Changes to a minibinder against an Actinomycetes antibiotic biosynthesis monooxygenase

Target monooxygenase: MSAQTRLTLVMVADVAREGVETFQRYEAAVLPLLERHDGRLERRLRTADGQAEVHIVSFGSRAGYDAYIADPERADHRTLLEGVALTQRLLEVIDVGESRSYSSSIP

Starting binder: SEEEIRELLYEIYRKFKGAVVISLEPDDKSKGRRYRIVELTIDYSKISAEDYREFLAYFLELQRLASQ

The predicted pose of the binder on its target:
């Protein structure tokens, strides 16, 4: 059995208040397309006002990631964002593999 | 090659007028010949949907060059 390290990315988005609803519609359209390309949405986090989001996404291979980027259906949804003040920062990261529950208990 | 990557980054900056910022790191294994794109920032207010599609083609080529 071979275990392959997945390609992991972190997406951080900042969107102006006026664009929050539109950005969420865009996400609803494009995030389901991840599955088509062996992508997984590992975590999806959002501030209470919706103006910032953090996603952790993984792909089984770089080829899958490239295919998601090149997916014409994903690219077509970009038109939803016309006029939206949105900045997106995408970071390629290393999954260090250690899970730890952070406890607020005093030892 | 490093030269090809630099030229492509310059073209991206020229063509998309600061809507896109890309950061790369050398991969130590390749003695500076392989690179990893460690950050991509896009300001969607500064790039049209049409130009975004063109940028994606440039970005995929950059990834190909960086992964050699």
């Amino acid at each position: 059995m071979s275990a392959q390290t997945r390609l992991t990315l972190v997406m951080v988005a900042d969107v102006a208040r006026e664009g929050v609803e539109t950005f969420q519609r865009y996400e609803a359209a494009v995030l389901p397309l991840l599955e088509r390309h062996d992508g997984r949405l590992e975590r999806r986090l959002r501030t209470a006002d919706g103006q910032a989001e953090v996603h952790i996404v993984s792909f089984g291979s770089r080829a899958g990631y490239d295919a998601y980027i090149a997916d014409p259906e994903r690219a077509d949804h970009r038109t939803l964002l016309e006029g939206v003040a949105l900045t997106q920062r995408l970071l390629e990261v290393i999954d260090v593999g250690e899970s730890r529950s952070y406890s607020s208990s005093i030892p | 090659s490093e030269e090809e990557i630099r030229e492509l980054l310059y073209e991206i900056y020229r063509k998309f007028k600061g809507a896109v910022v890309i950061s790369l790191e050398p991969d130590d294994k390749s003695k500076g010949r392989r690179y990893r794109i460690v950050e991509l920032t896009i300001d969607y207010s500064k790039i049209s949907a049409e130009d975004y599609r063109e940028f994606l083609a440039y970005f995929l080529e950059l990834q190909r060059l960086a992964s050699q």

All structures and binding effects here are computed predictions, and none is a measurement.

1. With binder arginine 36 changed to isoleucine and tyrosine 44 to phenylalanine, predicted binding drops sharply. In the starting design, our baseline, Arg36 sits on the second strand against target Glu92. Tyr44, in the following loop, nestles among target Arg78, Leu81, Leu86 and Gln88 and hydrogen-bonds to Gln88. Losing its hydroxyl may matter, but the variant has no reliable pose to inspect.

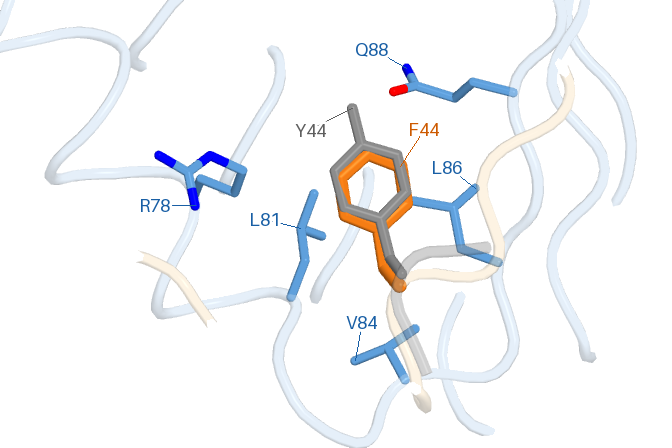
Tyrosine 44 to phenylalanine, with the old side chain gray, the new one orange, and target residues including Arg78 and Gln88 blue. Here and below, any dashes link polar atoms that lie close in one sampled model; the text counts only contacts that most of the models share.

2. If the binder changes tyrosine 44 to tryptophan, isoleucine 47 to valine and leucine 56 to methionine, the complex is expected to be much less stable. Trp44 keeps the hydrogen bonds but loses target Leu81, and Val47 preserves the loop's backbone bond to target Arg78. On the second helix, Met56 rests against target Ile69, which leucine only grazes. These modest differences hardly explain so large a loss.

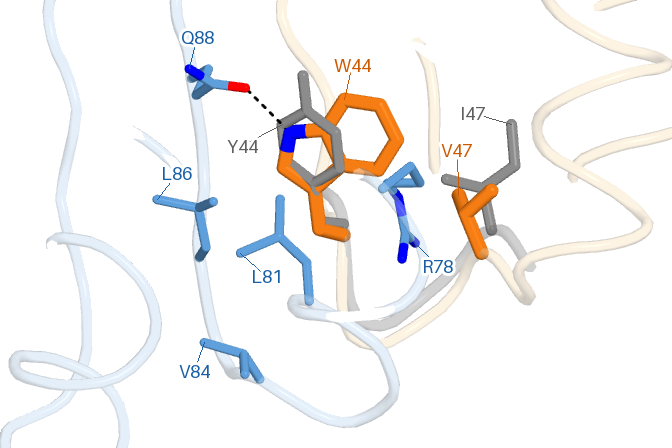
Tyrosine 44 to tryptophan and isoleucine 47 to valine, beside target Arg78, Leu81 and Leu86.

3. The model suggests that changing glutamate 39 to tyrosine and leucine 56 to aspartate leaves affinity far lower. No dependable pose emerges. The strand gives up the acid that forms a salt bridge with target Arg89, and position 56 acquires a charge near the target's nonpolar Ile69. Either could be costly.

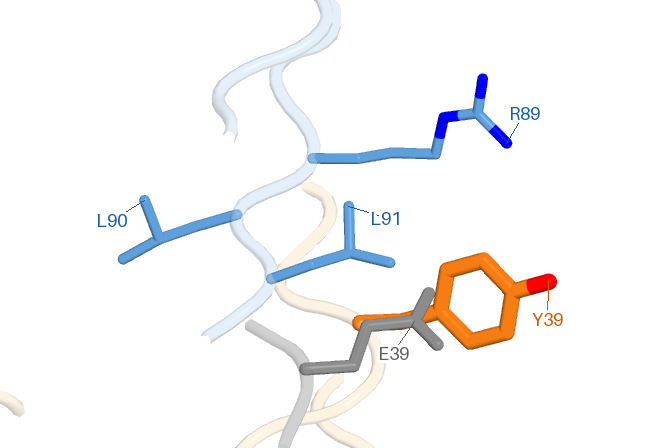
Glutamate 39 to tyrosine, beside target Arg89, Leu90 and Leu91.

4. Checked computationally, arginine 36 to glutamate, tyrosine 44 to methionine and phenylalanine 59 to leucine look like a major downgrade. The binder cannot be placed with confidence. Judging from the baseline, Glu36 might repel target Glu92, while aromatic rings disappear from the well-packed loop and from the helix beside target Tyr65.

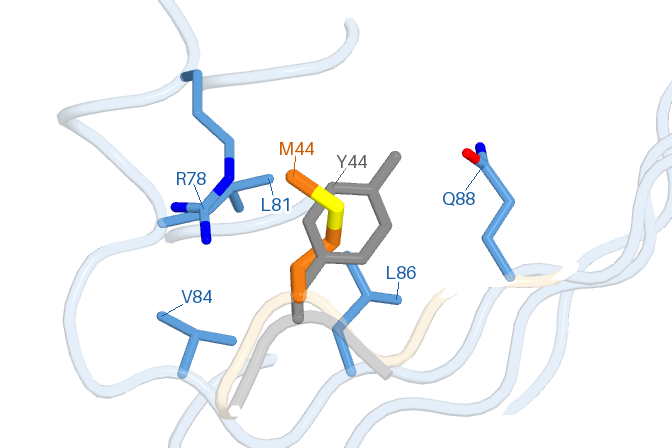
Tyrosine 44 to methionine, overlaid on the baseline pose near target Arg78, Leu81 and Leu86.

5. With tyrosine 44 changed to tryptophan, serine 45 to proline and alanine 49 to serine, modelled binding falls steeply. Trp44 retains the tyrosine's partners, and Pro45 meets target Ala85. Ser49 hydrogen-bonds to target Glu82 but loses alanine's contact with target Thr79. The contacts offer no clear cause, although tryptophan at 44 is shared with step 2.

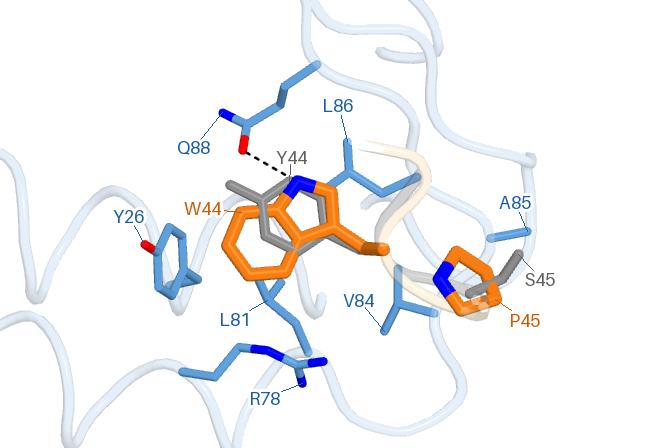
Tyrosine 44 to tryptophan and serine 45 to proline, beside target Arg78, Ala85 and Leu86.

6. Assuming the binder changes isoleucine 42 to asparagine, arginine 53 to isoleucine and leucine 56 to phenylalanine, the predicted complex is far less stable. Its geometry is uncertain. In the baseline, Ile42 pairs backbones with target Gln88, and Arg53 forms a salt bridge with target Asp76. Asparagine may support the strand less well, and isoleucine cannot make that bridge.

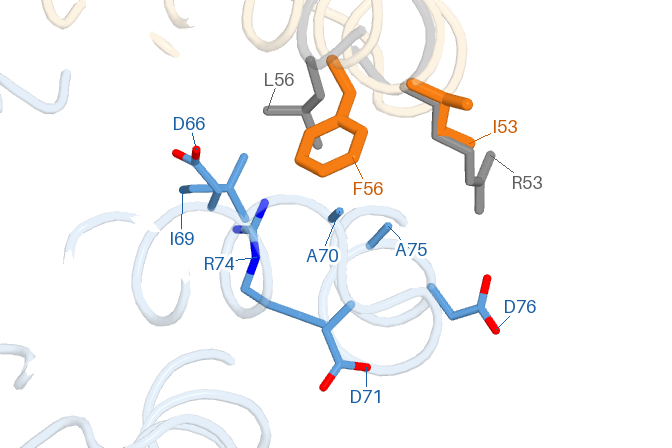
Leucine 56 to phenylalanine and arginine 53 to isoleucine, overlaid on the baseline pose near target Ile69 and Asp76.

7. The model indicates that tyrosine 52 to valine with glutamine 63 to tyrosine leaves affinity much lower. Both original helix residues make hydrogen bonds, Tyr52 to target Arg74 and Gln63 to target Asp66. Valine lacks the reach and hydroxyl of Tyr52, but without a trustworthy pose neither change can be singled out.

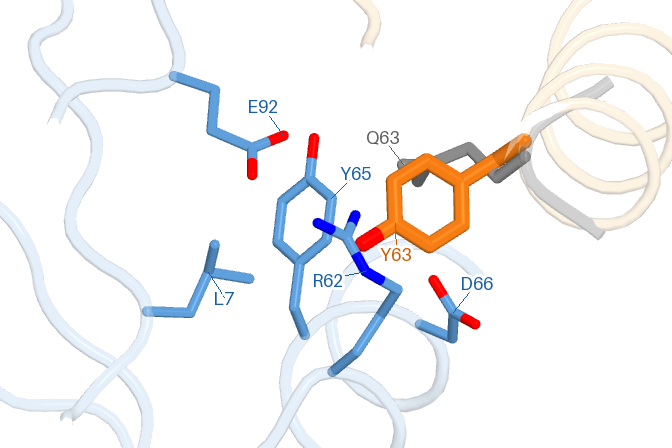
Glutamine 63 to tyrosine, overlaid on the baseline pose near target Arg62, Tyr65 and Asp66.

8. In the calculation, lysine 29 to arginine and alanine 49 to proline look like an upgrade. Loop position 29 makes no lasting target contact either way. Pro49 trades alanine's backbone hydrogen bond to target Glu82 for broader packing across target Arg78, Thr79 and Glu82. Proline often suits the start of a helix, as here, and seems the likelier contributor. Both changes enter the baseline.

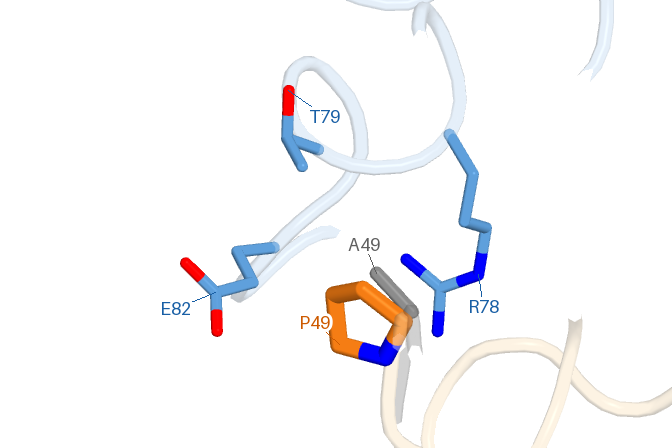
Alanine 49 to proline, beside target Arg78, Thr79 and Glu82.

9. With isoleucine 47 changed to glutamine and leucine 56 to tyrosine, predicted binding drops far below the new baseline. No convincing pose is found. Ile47 bonds to target Arg78 through its backbone, so its side chain may serve to brace the loop. Tyrosine may also fit poorly where Leu56 skims target Ile69, Arg74 and Ala75.

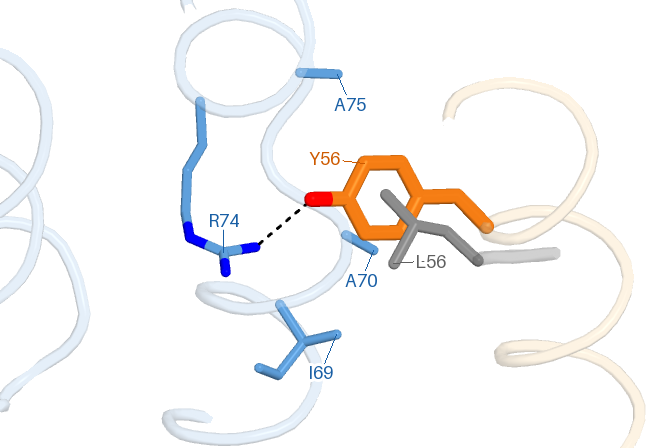
Leucine 56 to tyrosine, beside target Ile69, Ala70, Arg74 and Ala75.

10. If isoleucine 47 goes to tryptophan and phenylalanine 59 to threonine, the complex is expected to be much less stable. The binder's placement is unresolved. Tryptophan could crowd the loop, while threonine, a poor helix former, removes a ring lying loosely by target Tyr65 and Ile69.

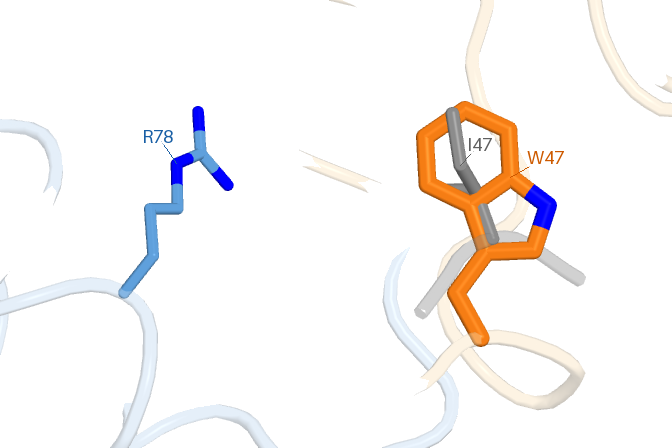
Isoleucine 47 to tryptophan, beside target Arg78.

11. The model suggests that arginine 29 to asparagine, phenylalanine 59 to tyrosine and glutamine 63 to arginine leave affinity higher. Asn29 has no steady partner. Tyr59 settles against target Tyr65 and Ile69 and hydrogen-bonds to Tyr65, presumably through its new hydroxyl. Arg63 replaces glutamine's hydrogen bonds to target Arg62 and Asp66 with a salt bridge to Asp66 and packing on Tyr65 and Asp66. Together these gains seem to outweigh the nearby positive charge of Arg62. All three changes join the baseline.

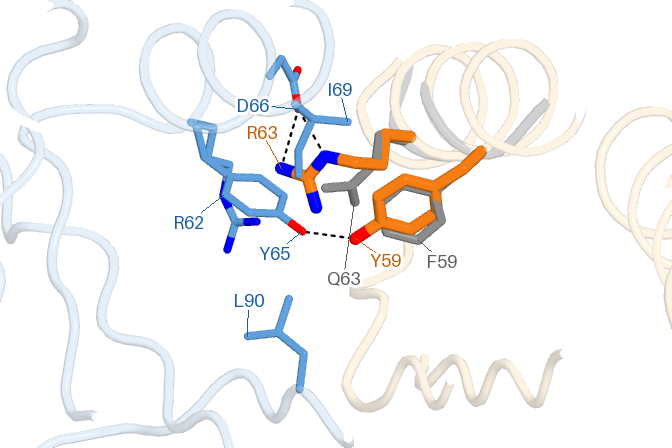
Glutamine 63 to arginine and phenylalanine 59 to tyrosine, beside target Arg62, Tyr65, Asp66 and Ile69.

12. Checked computationally, glutamate 39 to arginine, leucine 56 to glutamine and arginine 63 to methionine look like a large downgrade. The salt bridges to target Arg89 and Asp66 vanish, and binder Tyr59 lets go of target Tyr65. Gln56 gains hydrogen bonds to the target backbone at Ile69 and Asp71, apparently too little to compensate.

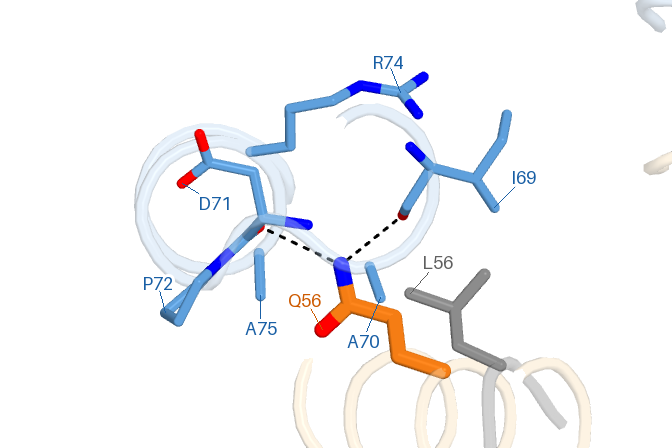
Leucine 56 to glutamine, beside target Ile69, Ala70 and Asp71.

13. With arginine 36 changed to isoleucine and tyrosine 52 to aspartate, modelled binding drops. Position 36 only brushes the target before and after. Asp52 gains a salt bridge to target Arg78 but loses the hydrogen bond to target Arg74. The links from binder Tyr44's backbone to Arg78 and from binder Arg53 to target Asp76 also go, suggesting that the new pair disturbs its neighbors.

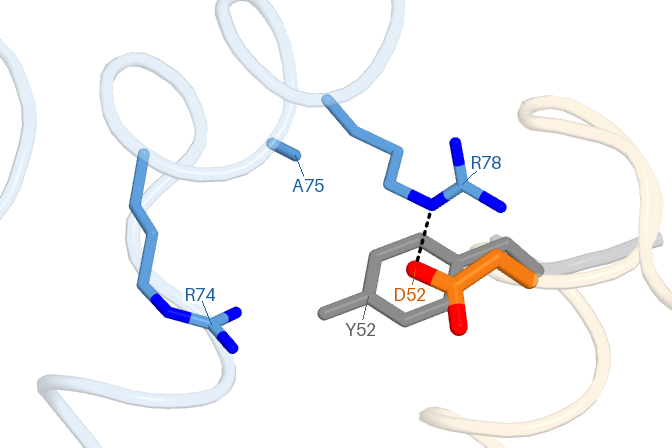
Tyrosine 52 to aspartate, beside target Arg74, Ala75 and Arg78.

14. Assuming the binder changes serine 48 to threonine, proline 49 to alanine and arginine 63 to histidine, the predicted complex is less stable. Thr48 stays peripheral. Ala49 regains its backbone bond to target Glu82 but packs less widely, and His63 offers target Asp66 a hydrogen bond in place of a salt bridge. Binder Tyr59 also slips off target Ile69, so the cost may be shared.

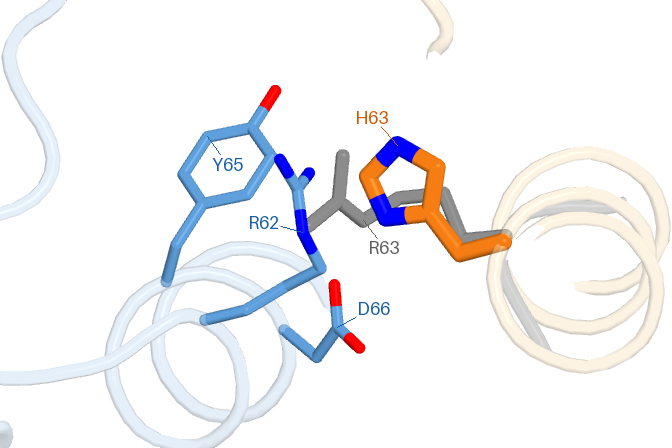
Arginine 63 to histidine, beside target Arg62, Tyr65 and Asp66.

15. The model indicates that arginine 36 to glutamine, proline 49 to phenylalanine and leucine 56 to phenylalanine leave affinity far lower. Gln36 scarcely reaches the target. Phe49 loses target Glu82, and binder Glu39 stops packing against target Arg89. Yet Phe56 spreads over target Ile69, Ala70, Arg74 and Ala75, and binder Arg63 gains a salt bridge to target Glu92. Contacts alone do not explain the result; the bulky rings may introduce strain.

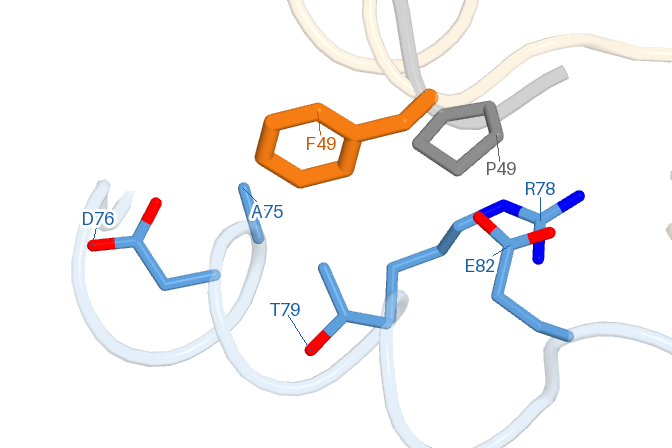
Proline 49 to phenylalanine, beside target Arg78, Thr79 and Glu82.

16. In the calculation, arginine 36 to methionine, glutamate 39 to proline and leucine 40 to methionine look like a severe downgrade. Met36 remains marginal, and Met40 adds packing against target Leu90. However, the salt bridge to target Arg89 is lost, as is the backbone bond from binder Val38 to target Glu92. Proline probably distorts the paired strand.

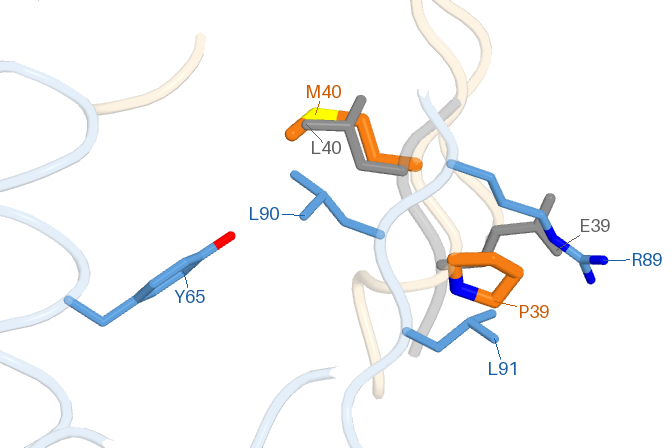
Glutamate 39 to proline and leucine 40 to methionine, beside target Arg89, Leu90 and Leu91.

17. With tyrosine 52 changed to glutamine and leucine 60 to histidine, predicted binding falls sharply. Gln52 hydrogen-bonds to target Arg78 instead of Arg74, and binder Tyr44 and Arg53 lose the same links as in step 13. His60 makes only glancing contact where leucine lies across target Asp66, Ile69 and Ala70, a patch that likely prefers a nonpolar partner.

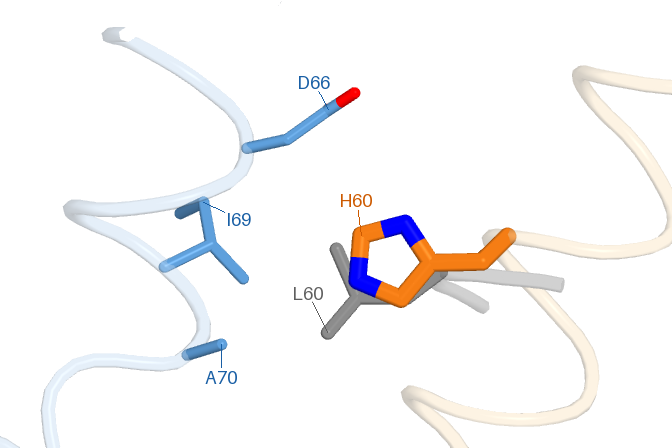
Leucine 60 to histidine, beside target Asp66, Ile69 and Ala70.

18. If asparagine 29 goes to arginine and tyrosine 52 to aspartate, the complex is expected to be less stable. Position 29 still has no persistent target contact, which points to Asp52. It again pairs with target Arg78, while binder Tyr44 loses its backbone bond to that residue and binder Arg53 its bridge to target Asp76. Binder Tyr59 also parts from target Ile69.

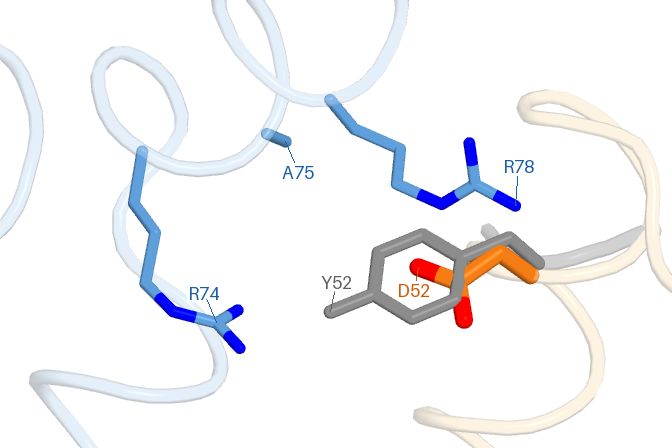
Tyrosine 52 to aspartate, with target Arg74, Ala75 and Arg78.

The best design is the baseline from step 11, which has a confidently modelled interface and is predicted to bind far better than the start. Its net changes are lysine 29 to asparagine, alanine 49 to proline, phenylalanine 59 to tyrosine and glutamine 63 to arginine.

Final binder: SEEEIRELLYEIYRKFKGAVVISLEPDDNSKGRRYRIVELTIDYSKISPEDYREFLAYYLELRRLASQ

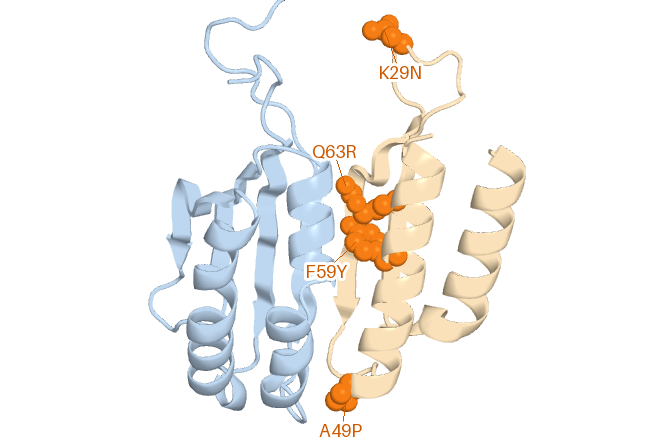
The final complex, with the target pale blue, the binder pale orange and side chains that differ from the start as orange spheres.

The predictions favor a binder that pairs with the target's strand and lays a helix along its helical face. Binder Val38, Leu40, Ile42 and Tyr44 bond backbone to backbone with target Glu92, Leu90, Gln88 and Leu86, respectively. The preferred side chains here are an acid at 39, facing target Arg89, and tyrosine at 44, tucked among target Arg78, Leu81 and Leu86.

Along the binder's helix, the predictions favor compact proline at 49, tyrosine at 52 spanning target Arg74 and Arg78, and arginines at 53 and 63 for target Asp76 and Asp66. They also favor a hydrogen-bonding aromatic at 59 for target Tyr65, and nonpolar leucine at 60 for target Ile69 and Ala70.

They argue against proline within the strand, removing those salt bridges, or replacing binder Tyr44, Ile47, Tyr52 or Leu56, though every step combines changes, so individual preferences remain inferences. Added contact alone is a poor guide: every variant replacing Leu56 is predicted to bind much more weakly, even when the new side chain touches more of the target.